# Side-chain changes in an antibody Fv against a plant O-methyltransferase dimerisation domain

A surface rich in charged side chains is difficult to bind, because each group withdrawn from water needs a new polar partner. The site on this target, a plant O-methyltransferase dimerisation domain-containing protein from lamiids, posed that problem: glutamates and lysines lay among leucines and valines, across a helical region and two strands joined by a loop.

Target sequence: MGPSANIQLPTQAEEERNCTYAMQLMSSSVLPVVLHSTIQLDVFEILAKDKATKLSALEIVSHMPNCKNPDAATMLDRMLYVLASYSLLDCSVVKEENGVMKRVYVLGTM

Starting Fv: VH: EVQLVESGGGLVQPGRSLKLSCLASGSTSGIGPMKWIRQAPGKGLEWVASIGPLGGGIYYADTVKGRFTISRDNARNTLYLQMTSLRSEDTALYYCAAGVLDENGFIRTFWGPGTVVTVSS VL: EIVLTQSPTTMAASPGEKVTLNCLASSSVEGITWYQQKSGASPKLWIYGTSDLASGVPNRFSGSGSGTSYSLAISSMEAEDVATYYCLHTDDNYLSTFGAGTKLELK

Folding the sequences together gives this model.
Amino acid sequence: MGPSANIQLPTQAEEERNCTYAMQLMSSSVLPVVLHSTIQLDVFEILAKDKATKLSALEIVSHMPNCKNPDAATMLDRMLYVLASYSLLDCSVVKEENGVMKRVYVLGTM
Amino acid sequence: EVQLVESGGGLVQPGRSLKLSCLASGSTSGIGPMKWIRQAPGKGLEWVASIGPLGGGIYYADTVKGRFTISRDNARNTLYLQMTSLRSEDTALYYCAAGVLDENGFIRTFWGPGTVVTVSS
Amino acid sequence: EIVLTQSPTTMAASPGEKVTLNCLASSSVEGITWYQQKSGASPKLWIYGTSDLASGVPNRFSGSGSGTSYSLAISSMEAEDVATYYCLHTDDNYLSTFGAGTKLELK
Repeated sequence: MGPSANIQLPTQAEEERNCTYAMQLMSSSVLPVVLHSTIQLDVFEILAKDKATKLSALEIVSHMPNCKNPDAATMLDRMLYVLASYSLLDCSVVKEENGVMKRVYVLGTM
Repeated sequence: EVQLVESGGGLVQPGRSLKLSCLASGSTSGIGPMKWIRQAPGKGLEWVASIGPLGGGIYYADTVKGRFTISRDNARNTLYLQMTSLRSEDTALYYCAAGVLDENGFIRTFWGPGTVVTVSS
Repeated sequence: EIVLTQSPTTMAASPGEKVTLNCLASSSVEGITWYQQKSGASPKLWIYGTSDLASGVPNRFSGSGSGTSYSLAISSMEAEDVATYYCLHTDDNYLSTFGAGTKLELK
């Protein structure tokens, strides 16, 4: 069995490769990073529970049991809007009884 | 149009438990968040608990936190309120309310007629 | 959490009189909803988004306000307007806060 990666500190050459990789990621299209993050957060699984039900970012975050970041819904809404701009989600605007407008999302046509 | 009907109210002694149900019928496909709201005799409206469209986002009034549990079964179109450690101040008419999204993007709240809970020795 | 204070607690008005009911929020809110409740009935949505009348609400009703101060007005009181009126705020987590209500009676 090979050694665990957690046992070693990176060498100078490994640090250089890691830095190069990070710079390549920062130069990448926003969509792949957003898609990877939303898959890791199970966003598509949450929306798939009922494909007819439209959810706000806050409602989606409410299904994430360990999400304690107070800005999570705002950050997720930005990512969902990117996905919607690529037609991976459908986005619409709804009006609450108090007059507030919010974005809601559902899976795109499959 | 959505119709809501509550059931499960009754007369109970302090410290006992009751479970309320609210059945939604009619055009139920647009039902989103649901709530329990109560009204003590001769008093105003008091929010009790809320639950999000798919069972997430559960919140309680401080007066009931730790004693009441809201839940929903969307397959049966039913909202529940499990009440424990009941007190005389929990005596009220309990309303079920649902937010329903219409074709115009407006969310409207529909109310049931309520079920009476009386907590008395 | 938001506290809504309604005033007056009870008001009586003659037919044709102008009526104004007030709702004061403990901190600034984006908007207020008003409900009408008649004796023995479930509450009905009356005014939403501070100033928009719900379907079927007579044009003699109006809503106004911003920040912490909101009101419901009736330009000319009618007998069918006898009810208790509640202001309501619901936040993003669907936590709802009701005012204590104003009971409007006919003189």

All structures and outcomes described here were computed, not measured. Numbering runs sequentially along each chain, without an antibody numbering scheme.

In the starting model, heavy-chain G105 and I107 in CDR-H3 paired backbone to backbone with target K95. Target E97 formed hydrogen bonds with heavy-chain T109 and light-chain T33, Y35 and G49, while CDR-H2 lay against target T53, L55, E59 and S62.

## Light-chain S96D

The takeaway for light-chain S96D was that predicted binding held steady. Neither serine nor aspartate at this CDR-L3 position made a persistent target contact, so the added charge had no evident partner. The starting design remained the running best.

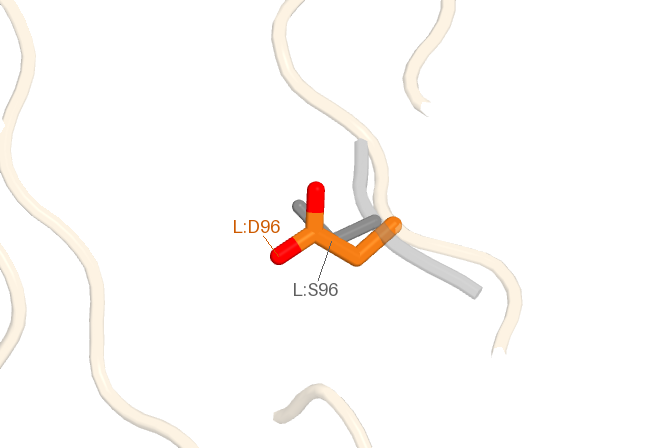
Light-chain S96D is shown with the old side chain gray and the new one orange; target residues, blue in close-ups, are too distant to appear. Here and below, any dashes link polar atoms that lie close in one sampled model; the text follows the consensus of the predictions, so the two can differ.

## Heavy-chain P53R and L54W, light-chain D92W

The binder was changed by heavy-chain P53R and L54W and light-chain D92W. What followed was a severe impairment of predicted binding. In CDR-H2, P53 had rested against target L55 and E59, and L54 against target T53 and L55; D92 in CDR-L3 had only grazed target L58. The candidate could not be placed reliably. The larger side chains may have crowded the interface, but their effects were not separable.

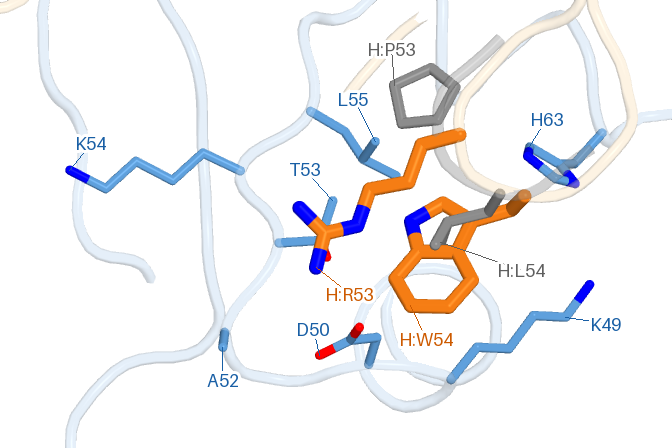
Heavy-chain P53R and L54W are laid onto the earlier pose beside target K49, D50, A52, T53, K54, L55 and H63.

## Heavy-chain P53R

Once heavy-chain P53R was made alone, the binder was predicted to grip the target far more loosely than the running best did. No dependable binding geometry emerged. Proline is compact and restrains the backbone, so a long, charged arginine plausibly disturbed either the loop's shape or its fit against target L55 and E59.

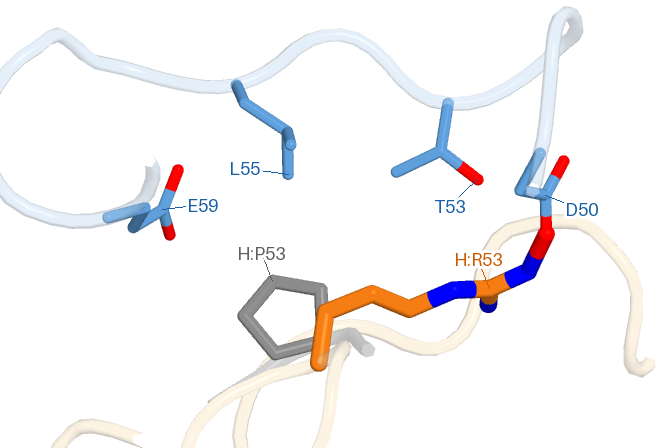
Heavy-chain P53R is shown with target D50, T53, L55 and E59.

## Heavy-chain L54Y, light-chain S96T

For heavy-chain L54Y with light-chain S96T, the takeaway was that predicted binding deteriorated sharply. The candidate's position on the target was uncertain. Since light-chain position 96 had tolerated aspartate, the likelier cause was the bulky tyrosine where leucine had met target T53 and L55, although this change was not isolated.

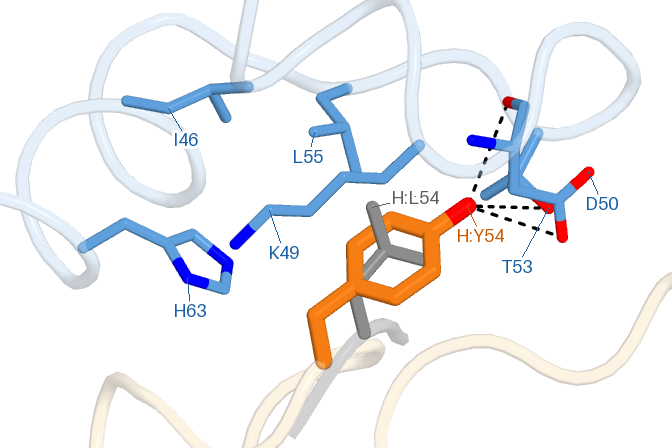
Heavy-chain L54Y is shown with target I46, K49, D50, T53, L55 and H63.

## Heavy-chain R108F

The binder was changed by heavy-chain R108F, and a large predicted impairment followed. This CDR-H3 arginine had only brushed target E97, yet phenylalanine left no trustworthy model of the complex. So marginal a contact did not explain the loss; arginine may have supported the loop or offered favorable charge near the glutamate.

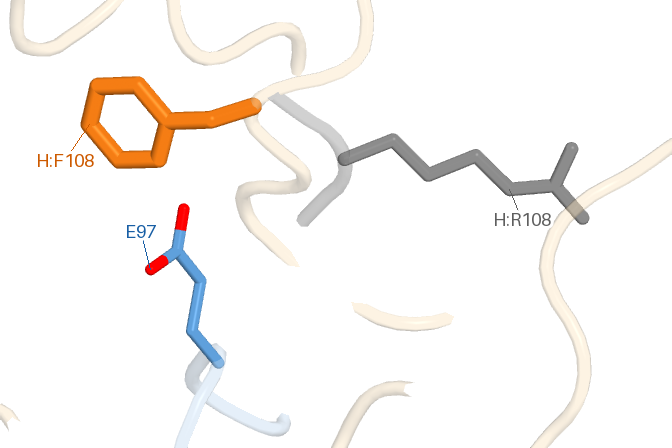
Heavy-chain R108F is shown with target E97.

## Light-chain G31Y

With light-chain G31Y in place, the binder was expected to grip more loosely than the running best. The CDR-L1 glycine had scarcely reached target N98, whereas tyrosine lay against target N98, G99 and V100. Heavy-chain I107 gained contact with target E96, but light-chain E30 lost its contact with target V100. Accommodating the ring may have cost more than the new packing returned.

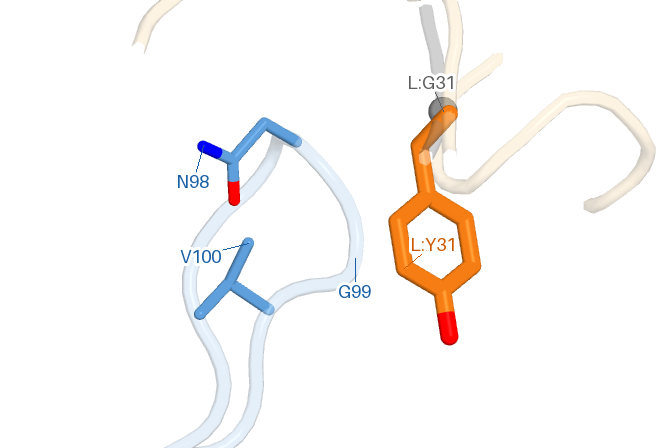
Light-chain G31Y is shown with target N98, G99 and V100.

## Heavy-chain G57S and R108N

The takeaway for heavy-chain G57S with R108N was that predicted binding deteriorated. Serine in CDR-H2 kept the backbone hydrogen bond to target S62, while asparagine gave up arginine's faint contact with target E97. The result was consistent with a supporting role for heavy-chain R108, though the serine could also have contributed.

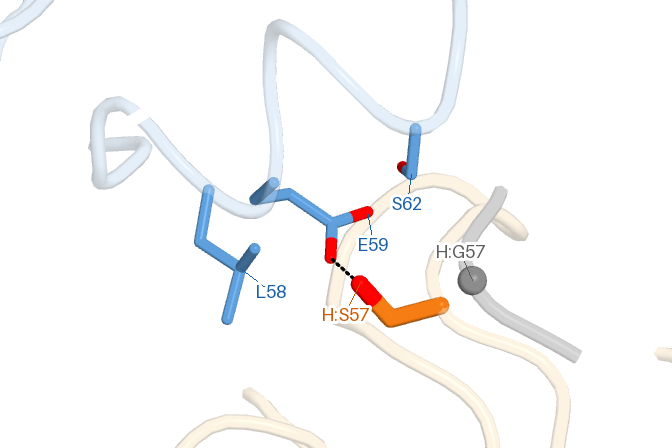
Heavy-chain G57S is shown with target L58, E59 and S62.

## Heavy-chain I107R

The binder was changed by heavy-chain I107R. What followed for predicted binding was enhancement. Like isoleucine, arginine lay against target V94 and kept the backbone pairing with target K95, but it also packed against target E96 and formed a salt bridge with it. Its aliphatic stem apparently stood in for isoleucine, while the new ion pair outweighed any repulsion from nearby target K102. This candidate became the running best.

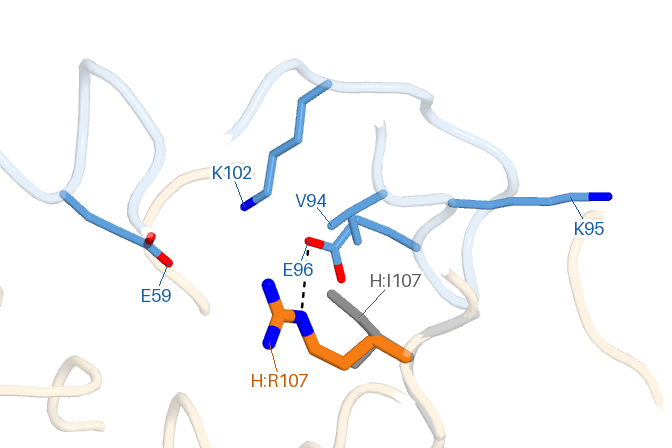
Heavy-chain I107R is shown with target E59, V94, K95, E96 and K102.

## Light-chain T33S

Once light-chain T33S was made, the modelled grip was about as tight as that of the running best. The CDR-L1 threonine had hydrogen-bonded to the backbone of target E97, whereas serine simply rested against that residue. The bond therefore seemed dispensable, but the change was not adopted from this candidate.

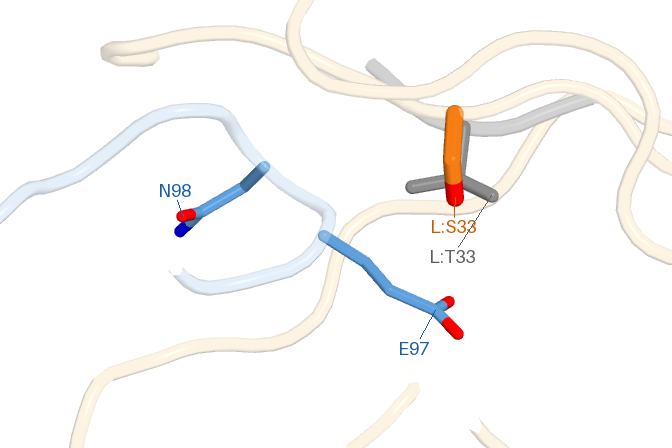
Light-chain T33S is shown with target E97 and N98.

## Heavy-chain G57D, light-chain D52E

For heavy-chain G57D with light-chain D52E, the takeaway was a steep deterioration in predicted binding. The new aspartate touched target S62 but lacked glycine's backbone hydrogen bond, while the CDR-L2 glutamate preserved the salt bridge to target K95. Negative charge near target E59 may have been unfavorable, although strain from the longer light-chain side chain could not be excluded.

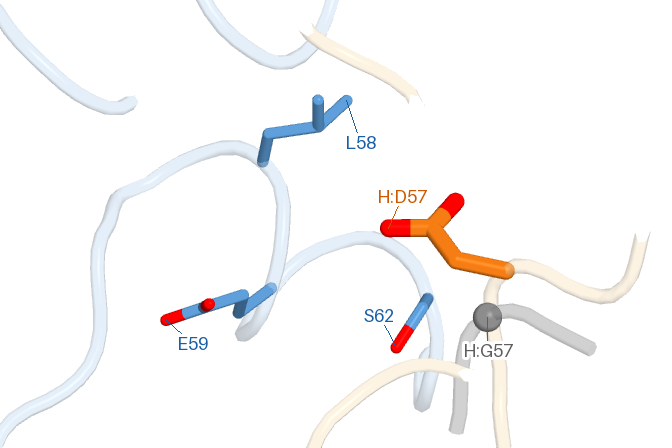
Heavy-chain G57D is shown with target L58, E59 and S62.

## Heavy-chain G56A, light-chain V29L

The binder received heavy-chain G56A and light-chain V29L, and predicted binding was enhanced. The CDR-H2 glycine had only skimmed target S62 and H63, whereas alanine settled against them. Heavy-chain L54 also reached target H63, although heavy-chain G57 lost its hydrogen bond to target S62. The added methyl group plausibly improved the fit to the helix. Light-chain position 29 in CDR-L1 made no lasting target contact with either side chain, but may have acted indirectly. Both changes were carried forward.

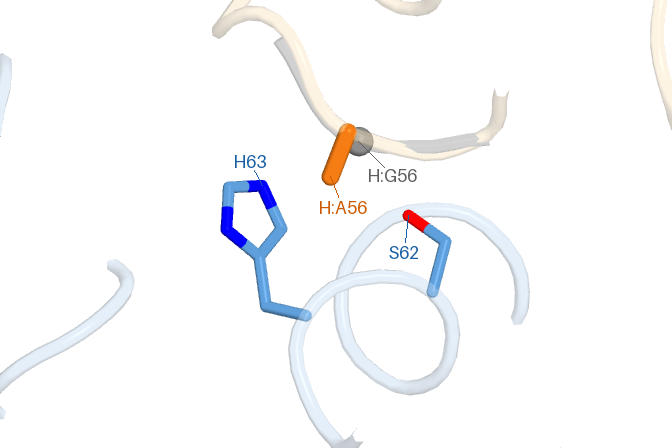
Heavy-chain G56A is shown with target S62 and H63.

## Heavy-chain G32Q and D102L, light-chain T33S

Once heavy-chain G32Q and D102L and light-chain T33S were made, the binder was predicted to grip more tightly than the running best did. Neither heavy-chain position, in CDR-H1 and CDR-H3 respectively, engaged the target consistently before or after. Light-chain S33 again exchanged a hydrogen bond for packing at target E97.

Elsewhere, heavy-chain I31 gained contact with target D50 and a backbone hydrogen bond to target T53, which heavy-chain P53 now also touched. Heavy-chain L54 left target T53 and L55, and heavy-chain R107 left target V94. Because T33S alone had been neutral, loop rearrangement by the heavy-chain changes was a reasonable inference, though no single change could be credited. All three entered the running best.

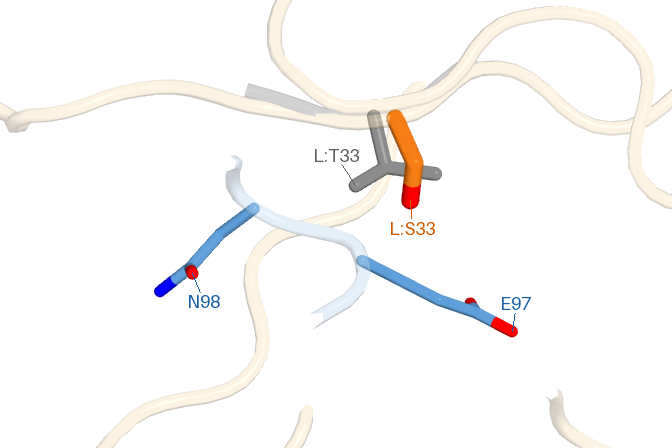
Light-chain T33S is shown in this candidate with target E97 and N98.

## Heavy-chain G30T, light-chain I32W and D92L

The takeaway for heavy-chain G30T with light-chain I32W and D92L was that predicted binding deteriorated. Heavy-chain position 30 stayed at the fringe of target A52 and T53, as did light-chain position 92 at target L58, V100 and K102. In CDR-L1, isoleucine had grazed target E97 and N98, whereas tryptophan paired its backbone with that of N98. Light-chain N93 gained contact with target L58, but packing was lost between heavy-chain L54 and target K49, and between light-chain S33 and target E97. These mixed shifts identified no single cause.

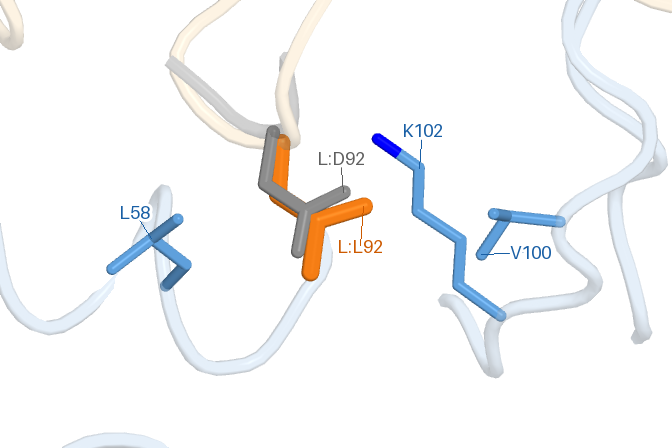
Light-chain D92L is shown with target L58, V100 and K102.

## Heavy-chain G105F, light-chain S33R

The binder was changed by heavy-chain G105F and light-chain S33R. Predicted binding was greatly impaired. Glycine had paired with the backbone of target K95 and serine had sat against target E97, but their replacements yielded no credible bound arrangement. Either large side chain may have obstructed the close approach to this strand and loop.

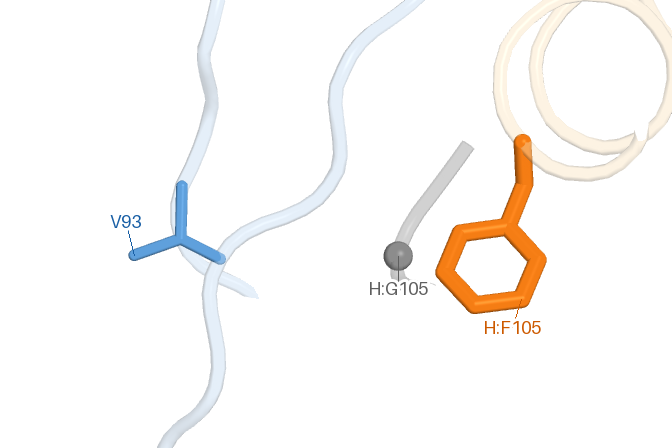
Heavy-chain G105F is laid onto the earlier pose beside target V93.

## Heavy-chain A56G and R107I, light-chain L29V

Once heavy-chain A56G and R107I and light-chain L29V restored the starting residues, the computed grip was far looser than that of the running best. Isoleucine recovered contact with target V94 but forfeited the salt bridge to target E96, and glycine hardly reached target S62 and H63. Heavy-chain L54 returned to target T53 and L55, while heavy-chain I31 and P53 lost their newer contacts. The result supported the joint value of the reverted changes without ranking them, and the running best was retained.

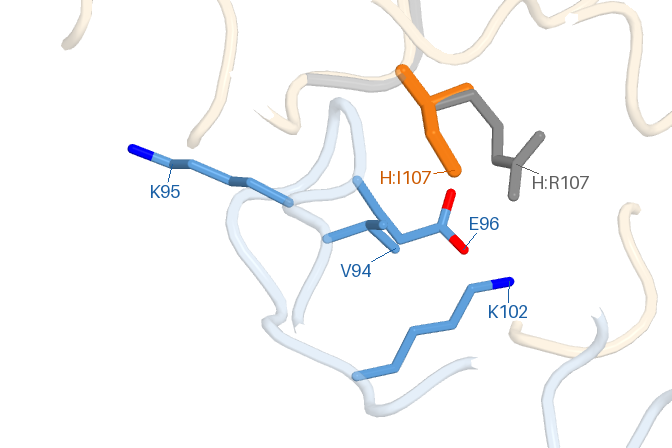
Heavy-chain R107I is shown with target V94, K95, E96 and K102.

## Heavy-chain G32Q, G56A, D102L and I107R, light-chain V29L and T33S

The best design overall carried these six changes and was predicted to bind far better than the starting Fv, with a confidently modelled interface.

Final Fv: VH: EVQLVESGGGLVQPGRSLKLSCLASGSTSGIQPMKWIRQAPGKGLEWVASIGPLGAGIYYADTVKGRFTISRDNARNTLYLQMTSLRSEDTALYYCAAGVLLENGFRRTFWGPGTVVTVSS VL: EIVLTQSPTTMAASPGEKVTLNCLASSSLEGISWYQQKSGASPKLWIYGTSDLASGVPNRFSGSGSGTSYSLAISSMEAEDVATYYCLHTDDNYLSTFGAGTKLELK

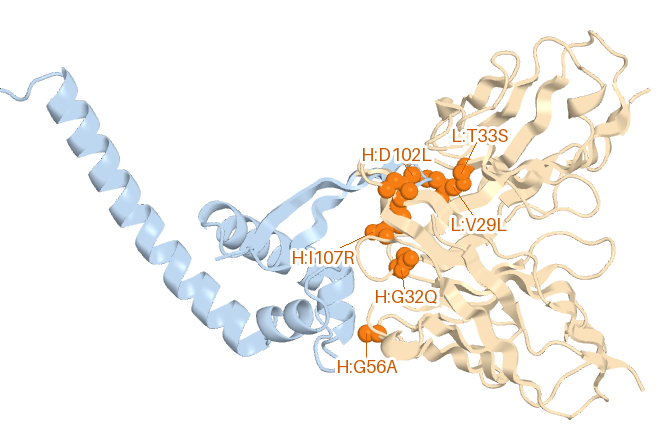
The final complex is shown with the target pale blue, the binder pale orange and the side chains that differ from the start as orange spheres.

The predictions favored a binder that paired its CDR-H3 backbone with target K95 and supplied partners for the surrounding charges. Arginine at heavy-chain 107, facing target E96, was the only gain traced to a single change. Light-chain D52 met target K95, heavy-chain T109 and light-chain Y35 and G49 held target E97, and light-chain Y94 bridged target E59 and K102, although these positions were not probed individually.

Against the helical region, the predictions favored compact nonpolar side chains: proline at heavy-chain 53 and, on evidence from combined changes, leucine at 54 and alanine at 56. They also favored keeping heavy-chain R108 and light-chain G31. The clearest changes to avoid were arginine at heavy-chain 53 and aromatic rings at heavy-chain 108 or light-chain 31. Less certainly, the predictions disfavored an acid at heavy-chain 57 and added bulk at heavy-chain 54 or 105 or light-chain 33.